# Antibody variants against a RusA family endodeoxyribonuclease

The target is a RusA family crossover junction endodeoxyribonuclease from Alphaproteobacteria.

Target sequence: MWPELPIEFNVVGTPVSAQSKNTRAKAEWQEKVLAAAQSEVGYERWALMEERLSVSMYYFPQDPMPGDVDNIVKLTLDALAPNIYTEDHLIDRILVQRFNPEVSFSFADPSDTLVEAMTIGSPVLYVCIDEAPLRDLAQ

Starting antibody Fv, the first template, with each chain numbered sequentially: VH: QVQLVQSGAEVKKPGASVKVSCKGSGYNFTIGFIHWVRQAPGQRLEWIGEIYPRERVTKYNQKFKGRVTLTVDISASTAYMELSSLRSEDTAVYYCARENVLTAWDIWGQGTLVTVSS VL: DVVMTQSPLSLPVTPGEPASISCRSSQSLVDSEGKTRLNWYLQKPGQSPQLLIYGGSNRASGVPDRFSGSGSGTDFTLKISRVEAEDVGVYYCMQSVADPYTFGQGTKVEIK

Predicted starting complex, target first:
Amino acid sequence: MWPELPIEFNVVGTPVSAQSKNTRAKAEWQEKVLAAAQSEVGYERWALMEERLSVSMYYFPQDPMPGDVDNIVKLTLDALAPNIYTEDHLIDRILVQRFNPEVSFSFADPSDTLVEAMTIGSPVLYVCIDEAPLRDLAQ
Amino acid sequence: QVQLVQSGAEVKKPGASVKVSCKGSGYNFTIGFIHWVRQAPGQRLEWIGEIYPRERVTKYNQKFKGRVTLTVDISASTAYMELSSLRSEDTAVYYCARENVLTAWDIWGQGTLVTVSS
Amino acid sequence: DVVMTQSPLSLPVTPGEPASISCRSSQSLVDSEGKTRLNWYLQKPGQSPQLLIYGGSNRASGVPDRFSGSGSGTDFTLKISRVEAEDVGVYYCMQSVADPYTFGQGTKVEIK
């Protein structure tokens, strides 16, 4: 049975860049990502095979994040194949945004999972996998 | 279903080499370590080495350094252990195991008997 | 190398009774991050090893709650609260704090 979209989950921890020399830290981050996703969808469900996908990531670091925001992306997305979606080319849209501790922000109508991310406390990465939007696109 | 499936039993003469395969399925082959261990008859398990498939980073038990090579073929989700200059004391069942770095070695192959005799 | 010492090496048990296996290491099994790197495996007759306990005390997925691990530092214990016939086999402790990773001698649990 296919999982229903959107798939939302939170990953507690600090994302690791694909460029890191720390092999075990990279493996640990990816196992955390996959475990969080599988806990949400269950282990008996089939991976998404044919959908065009949008993946949104909101990162709430404990300290101001060093480096570029896109360092969050590669290992996080790679960890979800082939268990959650069969391959990365299904992804047509990626949104990533970090919220360093000193930044004020607000969400209009946040989901329960996103509210939980802000309640858990930093560091945490919120992830949402949904259908790629084709209508009412924003500028 | 997460599993590791190893190649079949081998009979070798002293001085030969053996290459054992370990095919993973049902999980992301690149994000966990693959370990190799062996168990000679009536003996405890003995760690041979590990490989991190994504980067092909290896670590070997010093006991086997120079005789063992660990490799992977990521497109085939398969790890390999090659042991050279075989001796009769290398007769053992060889296992591969996947490490989930958040827990431990949670998935093991079924084992491959390697017999070294003249 | 870190020496792992198990006792007893042979443990005949009556079904329904508790069993206890000791594992002692020649050095602390706490890594630089404070994690305990002591694991327990069961090798049933004719099978490959299977993970029971990791981190000294955490049960692996699918492992019945009659299995428990305890201890710290260099002294560890695996307990089975009520032994069942399917629990026969050889139990190994294993350390992954120091290279090379090492196993105990094994404890053979069998029905008497």

All structures and binding effects here are computed rather than measured, and may be mistaken.

## 1. Heavy-chain F33D and E55W

Heavy-chain F33 rests against target T23 and R24, while E55 hydrogen-bonds to target T23 and forms a salt bridge with K26. What happens with F33D and E55W?

Result: The mutant is computed to be strongly unfavorable and is dropped. It has no reliable modelled pose. Losing either the aromatic surface or the charge pair could be responsible.

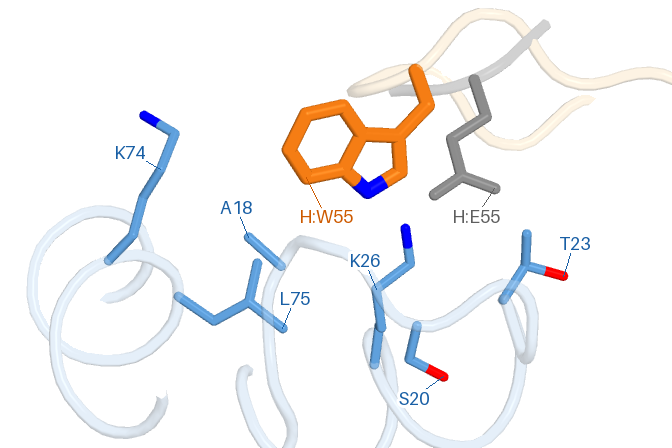
Heavy-chain E55W near target T23, K26 and K74, with the old side chain gray, the new one orange and target residues blue. Each close-up shows one of several predicted models, with close polar atoms joined by dashes; only those that persist from model to model count as bonds in the text.

## 2. Heavy-chain Y52F and light-chain Y101H

Heavy-chain Y52 lies against target T23 and A27, and light-chain Y101 grazes target R24. How do Y52F and Y101H fare together?

Result: The pair is computed to be neutral, so the template stays. F52 keeps the same contacts, while H101 makes no lasting one. The ring at heavy-chain position 52 probably matters more than its hydroxyl.

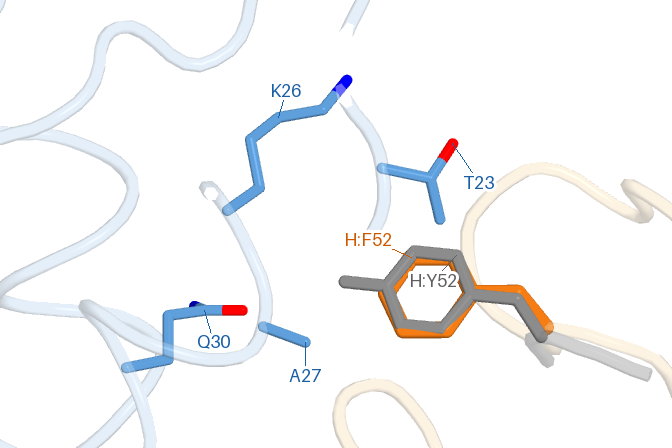
Heavy-chain Y52F beside target T23, K26, A27 and Q30.

## 3. Heavy-chain F33W and Y52F

Both heavy-chain rings touch target T23, with F33 also reaching R24 and Y52 reaching A27. What if F33W accompanies Y52F?

Result: This combination is computed to be highly unfavorable and is set aside, with no dependable placement on the target. Since Y52F is tolerated in mutant 2, suspicion falls on tryptophan, which may be too bulky here.

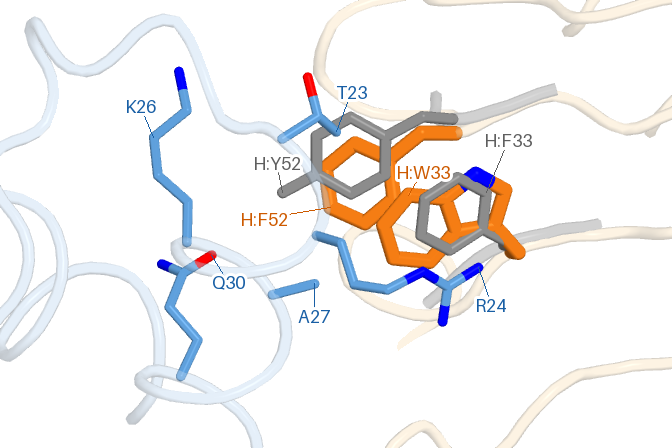
Heavy-chain F33W and Y52F with target T23, R24 and A27.

## 4. Heavy-chain Y52I and R54L

In CDR-H2, Y52 covers target T23 and A27. Nearby, heavy-chain R54 touches target L75 and pairs with D78, but sits close to the positive K74. What do Y52I and R54L do?

Result: They are computed to be strongly unfavorable, and neither is kept. The binding pose is uncertain. Branched isoleucine may be a poor substitute for a flat ring, although this mutant does not separate the two changes.

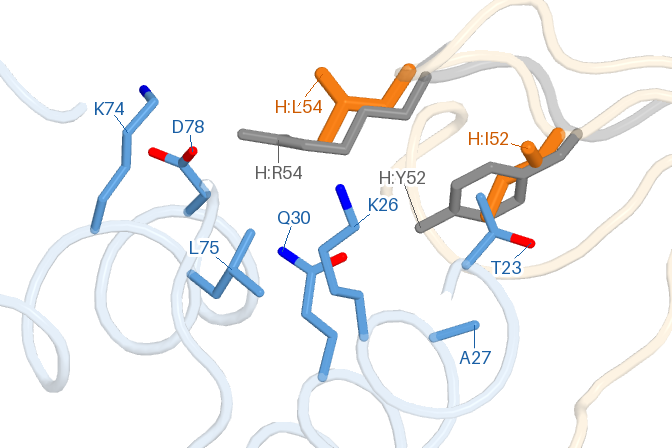
Heavy-chain Y52I and R54L among target T23, A27, K74, L75 and D78.

## 5. Heavy-chain E55D and E99D

Heavy-chain E55 engages target T23 and K26, and E99 in CDR-H3 forms a salt bridge with target R24. What follows when E55D and E99D shorten both acids?

Result: The shortening is computed to be favorable, and this mutant becomes the template. Both salt bridges survive, though the hydrogen bond to T23 goes. Heavy-chain I31, F33 and Y52 gain contact with target A79, A27 and K26, respectively. Shorter acids may let the loops settle closer, but neither change can take the credit alone.

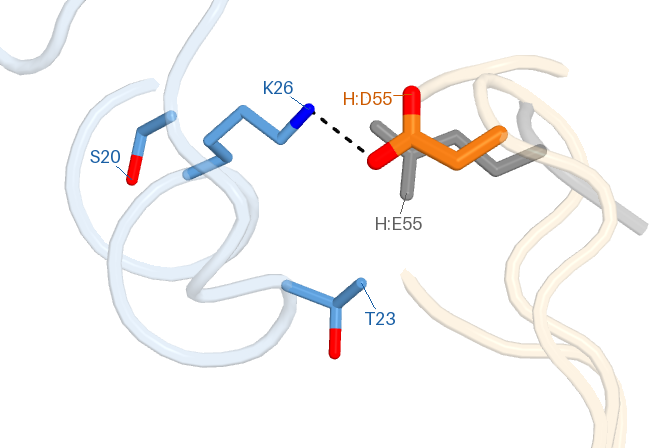
Heavy-chain E55D near target S20, T23 and K26.

## 6. Heavy-chain R54L and D55E

Heavy-chain R54 meets target L75 and D78 near the like charges of K26 and K74, while heavy-chain D55 pairs with K26. How does the template respond to R54L and D55E?

Result: The effect is computed to be very unfavorable, so the template stands. L54 only brushes target Q30, E55 touches and pairs with K26, and heavy-chain I31 gains target L34. The lost bridge to D78, the longer acid, or both may account for the decline.

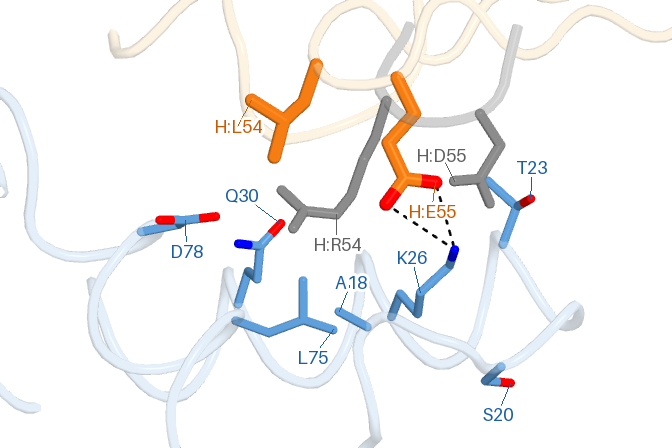
Heavy-chain R54L and D55E with target K26, Q30, L75 and D78.

## 7. Heavy-chain F33K and V57Q

Heavy-chain F33 now spans target T23, R24 and A27, and heavy-chain V57 also leans on T23. What comes of the polar replacements F33K and V57Q?

Result: Computed to be strongly unfavorable, the mutant is discarded. No trustworthy pose emerges, but lysine would remove the ring and bring positive charge near target R24. Every replacement of F33 so far accompanies a steep decline, suggesting that phenylalanine fits particularly well.

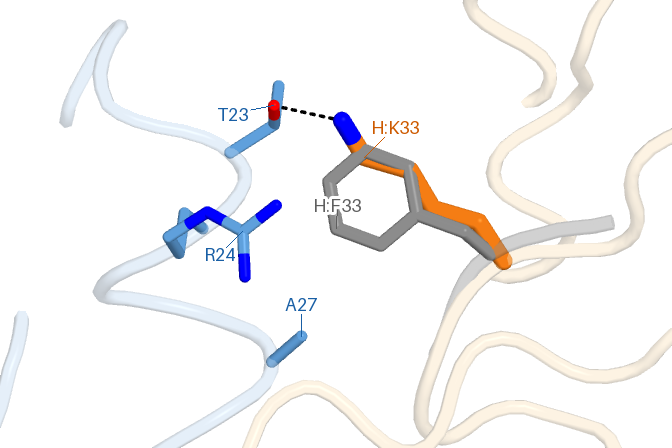
Heavy-chain F33K beside target T23, R24 and A27.

## 8. Heavy-chain Y52E and R54L

Heavy-chain Y52 lies along target T23, K26 and A27, while R54 reaches target L75 and D78. What is the effect of Y52E with R54L?

Result: The pair is computed to be highly unfavorable and is not adopted. Its contacts cannot be assigned reliably. Glutamate could in principle pair with K26, but like isoleucine it lacks the broad ring that this stretch of helix seems to prefer.

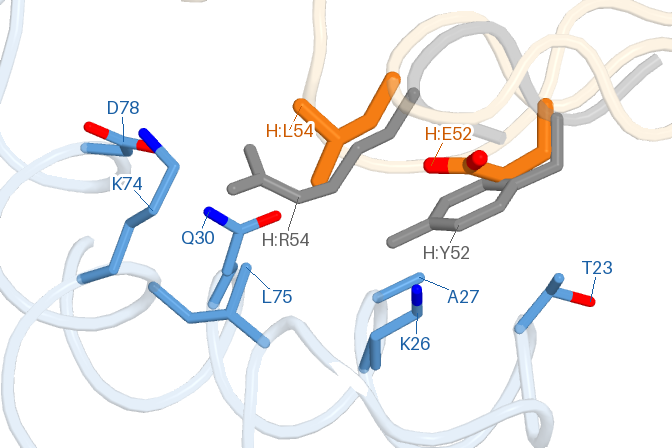
Heavy-chain Y52E and R54L near target T23, K26, A27, L75 and D78.

## 9. Heavy-chain T30S and V101L

Heavy-chain T30 makes only glancing contact with target Q30, and V101 in CDR-H3 sits against target A27 and E28. Where do T30S and V101L lead?

Result: Together they are computed to be strongly unfavorable, leaving the template unchanged. The antibody finds no well-defined position. Leucine may be too large so close to the target helix, though a cost from T30S cannot be excluded.

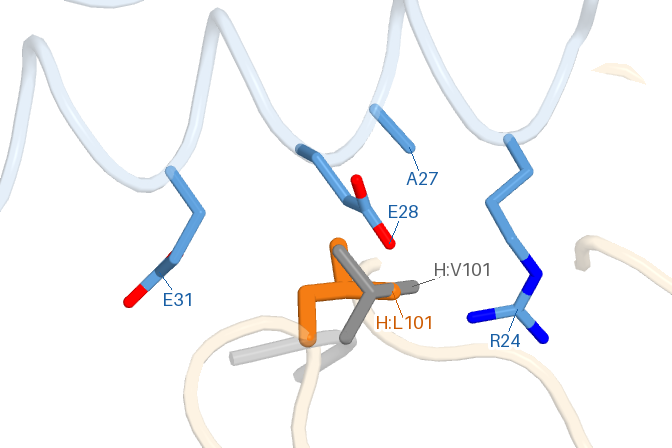
Heavy-chain V101L facing target R24, A27, E28 and E31.

## 10. Heavy-chain P53V and V101T

Heavy-chain P53 has no persistent contact with the target, whereas V101 touches target A27 and E28. What about P53V with V101T?

Result: This mutant is computed to be favorable, and both changes enter the template. T101 keeps valine's contacts and adds a hydrogen bond to the backbone of target E28. Threonine offers a hydroxyl at nearly the same size, which plausibly helps. V53 has no steady contact either, but it could contribute by altering the shape of CDR-H2.

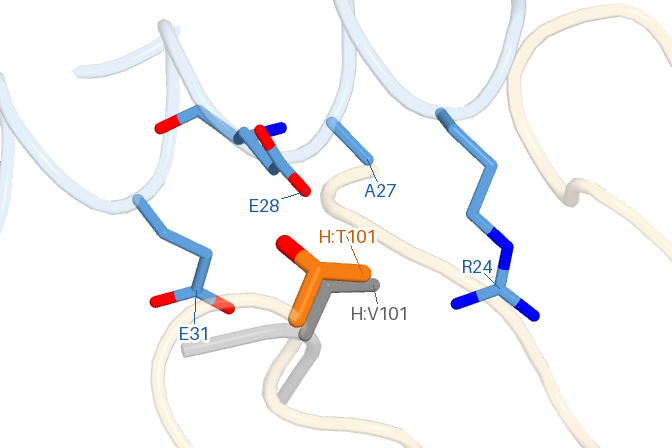
Heavy-chain V101T facing target R24, A27, E28 and E31.

## 11. Heavy-chain R54L and D99E

Heavy-chain R54 still contacts target L75 and D78, close to K26 and K74, and heavy-chain D99 pairs with target R24. How do R54L and D99E compare with this template?

Result: The outcome is computed to be neutral, and the template is retained. L54 skims L75, and E99 keeps the bridge to R24. Heavy-chain T101 and L102 lose their packing against target A27 and E28, respectively. Arginine therefore appears replaceable in this setting: perhaps nearby lysines offset its attraction to D78, or perhaps D99E compensates for its loss.

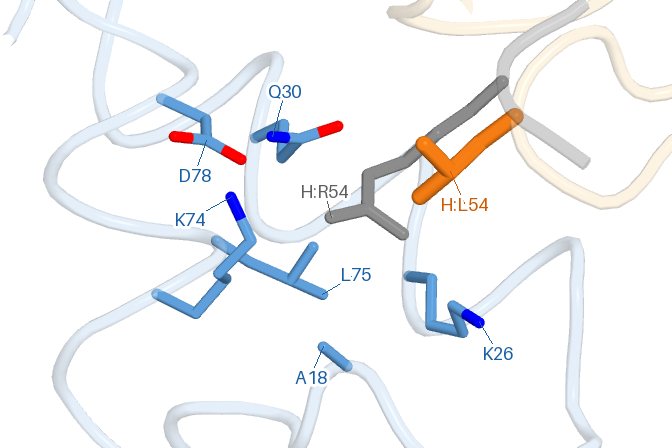
Heavy-chain R54L among target K26, K74, L75 and D78.

## 12. Heavy-chain I31F and L102H

Heavy-chain I31 nestles against target Q30, E31 and A79, and L102 lies across target E28, E31 and K32. What happens when I31F and L102H introduce rings?

Result: The changes are computed to be very unfavorable and are left behind. F31 keeps its neighbors and adds target L34, but H102 retains only E31. Hydrogen bonds from heavy-chain T101 to target E28 and from light-chain Y101 to target R24 disappear. Histidine may cover the nonpolar stems of the charged target residues less well than leucine, or the larger F31 may shift the interface.

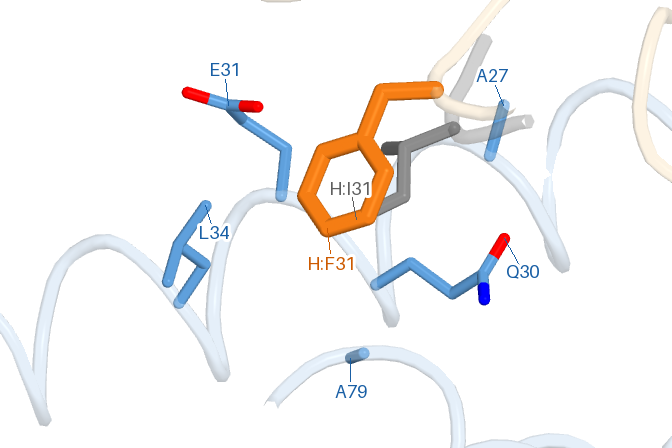
Heavy-chain I31F beside target Q30, E31, L34 and A79.

## 13. Heavy-chain I31V and N100E

Heavy-chain I31 contacts target Q30, E31 and A79, while heavy-chain N100 just reaches E31. How do I31V and N100E affect the design?

Result: Their effect is computed to be strongly unfavorable, so the template holds. The pose is too uncertain to explain why. A new acid could repel target E31, and the smaller valine could leave a gap.

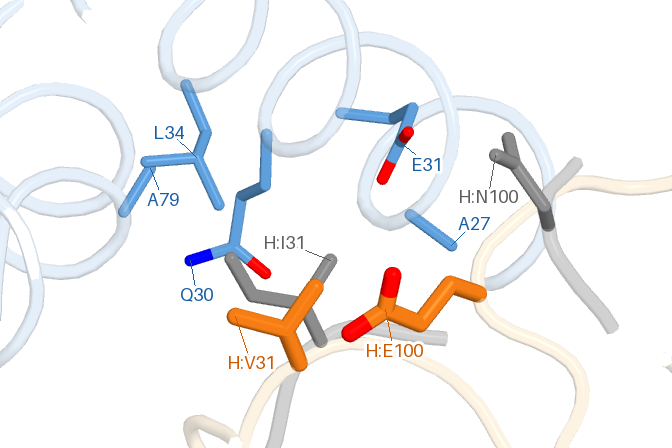
Heavy-chain I31V and N100E with target Q30, E31, L34 and A79.

## 14. Heavy-chain D99E and T103I

In CDR-H3, D99 forms a salt bridge with target R24, and T103 has no regular partner on the target. What do D99E and T103I bring?

Result: The pair is computed to be favorable and is carried forward. E99 keeps the bridge, and I103 makes no lasting contact. Heavy-chain N100 now rests against target E31 and hydrogen-bonds to it, while heavy-chain T101 loses touch with target A27. The gain may come from a rearranged loop, with neither change isolated as its cause.

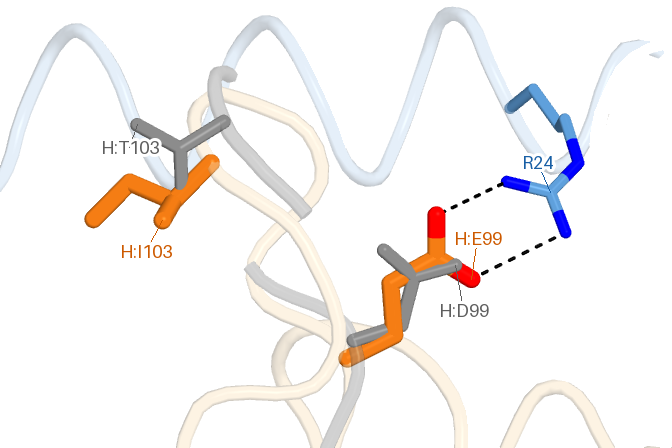
Heavy-chain D99E and T103I with target R24.

## Which design ranks highest?

Mutant 14 does, and it is computed to be far more favorable than the start. It carries heavy-chain P53V, E55D, V101T and T103I, with position 99 back at glutamate and the light chain unchanged.

Final sequence: VH: QVQLVQSGAEVKKPGASVKVSCKGSGYNFTIGFIHWVRQAPGQRLEWIGEIYVRDRVTKYNQKFKGRVTLTVDISASTAYMELSSLRSEDTAVYYCARENTLIAWDIWGQGTLVTVSS VL: DVVMTQSPLSLPVTPGEPASISCRSSQSLVDSEGKTRLNWYLQKPGQSPQLLIYGGSNRASGVPDRFSGSGSGTDFTLKISRVEAEDVGVYYCMQSVADPYTFGQGTKVEIK

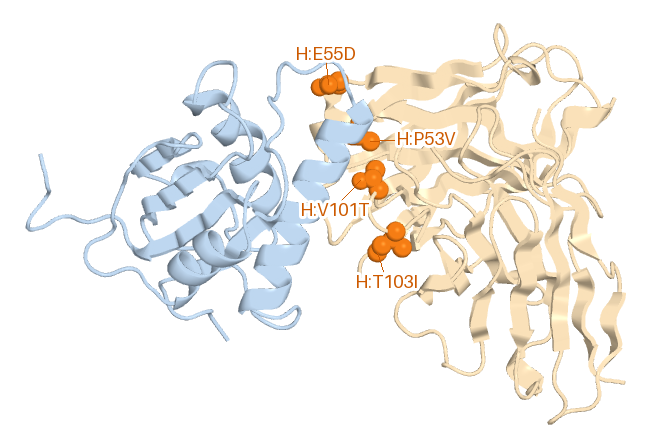
The whole final complex, with the target pale blue, the binder pale orange and the side chains that differ from the start as orange spheres.

## What does this target want from a binder?

The predictions favor closely fitted side chains along the target's helical stretch from T23 to K32. On the heavy chain, that means phenylalanine at 33, tyrosine or phenylalanine at 52, and aliphatic contacts from I31, V57 and L102.

They also favor complementary charges and hydrogen bonds. Heavy-chain E50 and an acid of either length at 99 pair with target R24, heavy-chain D55 with target K26, and light-chain K35 with target E28. Heavy-chain T101 bonds to the target backbone at E28, and heavy-chain N28 does so at D78 and A81. Heavy-chain N100 bonds to target E31, and light-chain Y101 to target R24. The bridge from heavy-chain R54 to target D78 seems dispensable in at least one setting, while heavy-chain V53 and I103 may help indirectly.

Because the changes come in pairs, the warnings are inferences. On the heavy chain, the predictions argue against charge or extra bulk at 33, loss of the ring at 52, a larger residue at 101, an acid at 100, and resizing I31 while altering N100 or L102.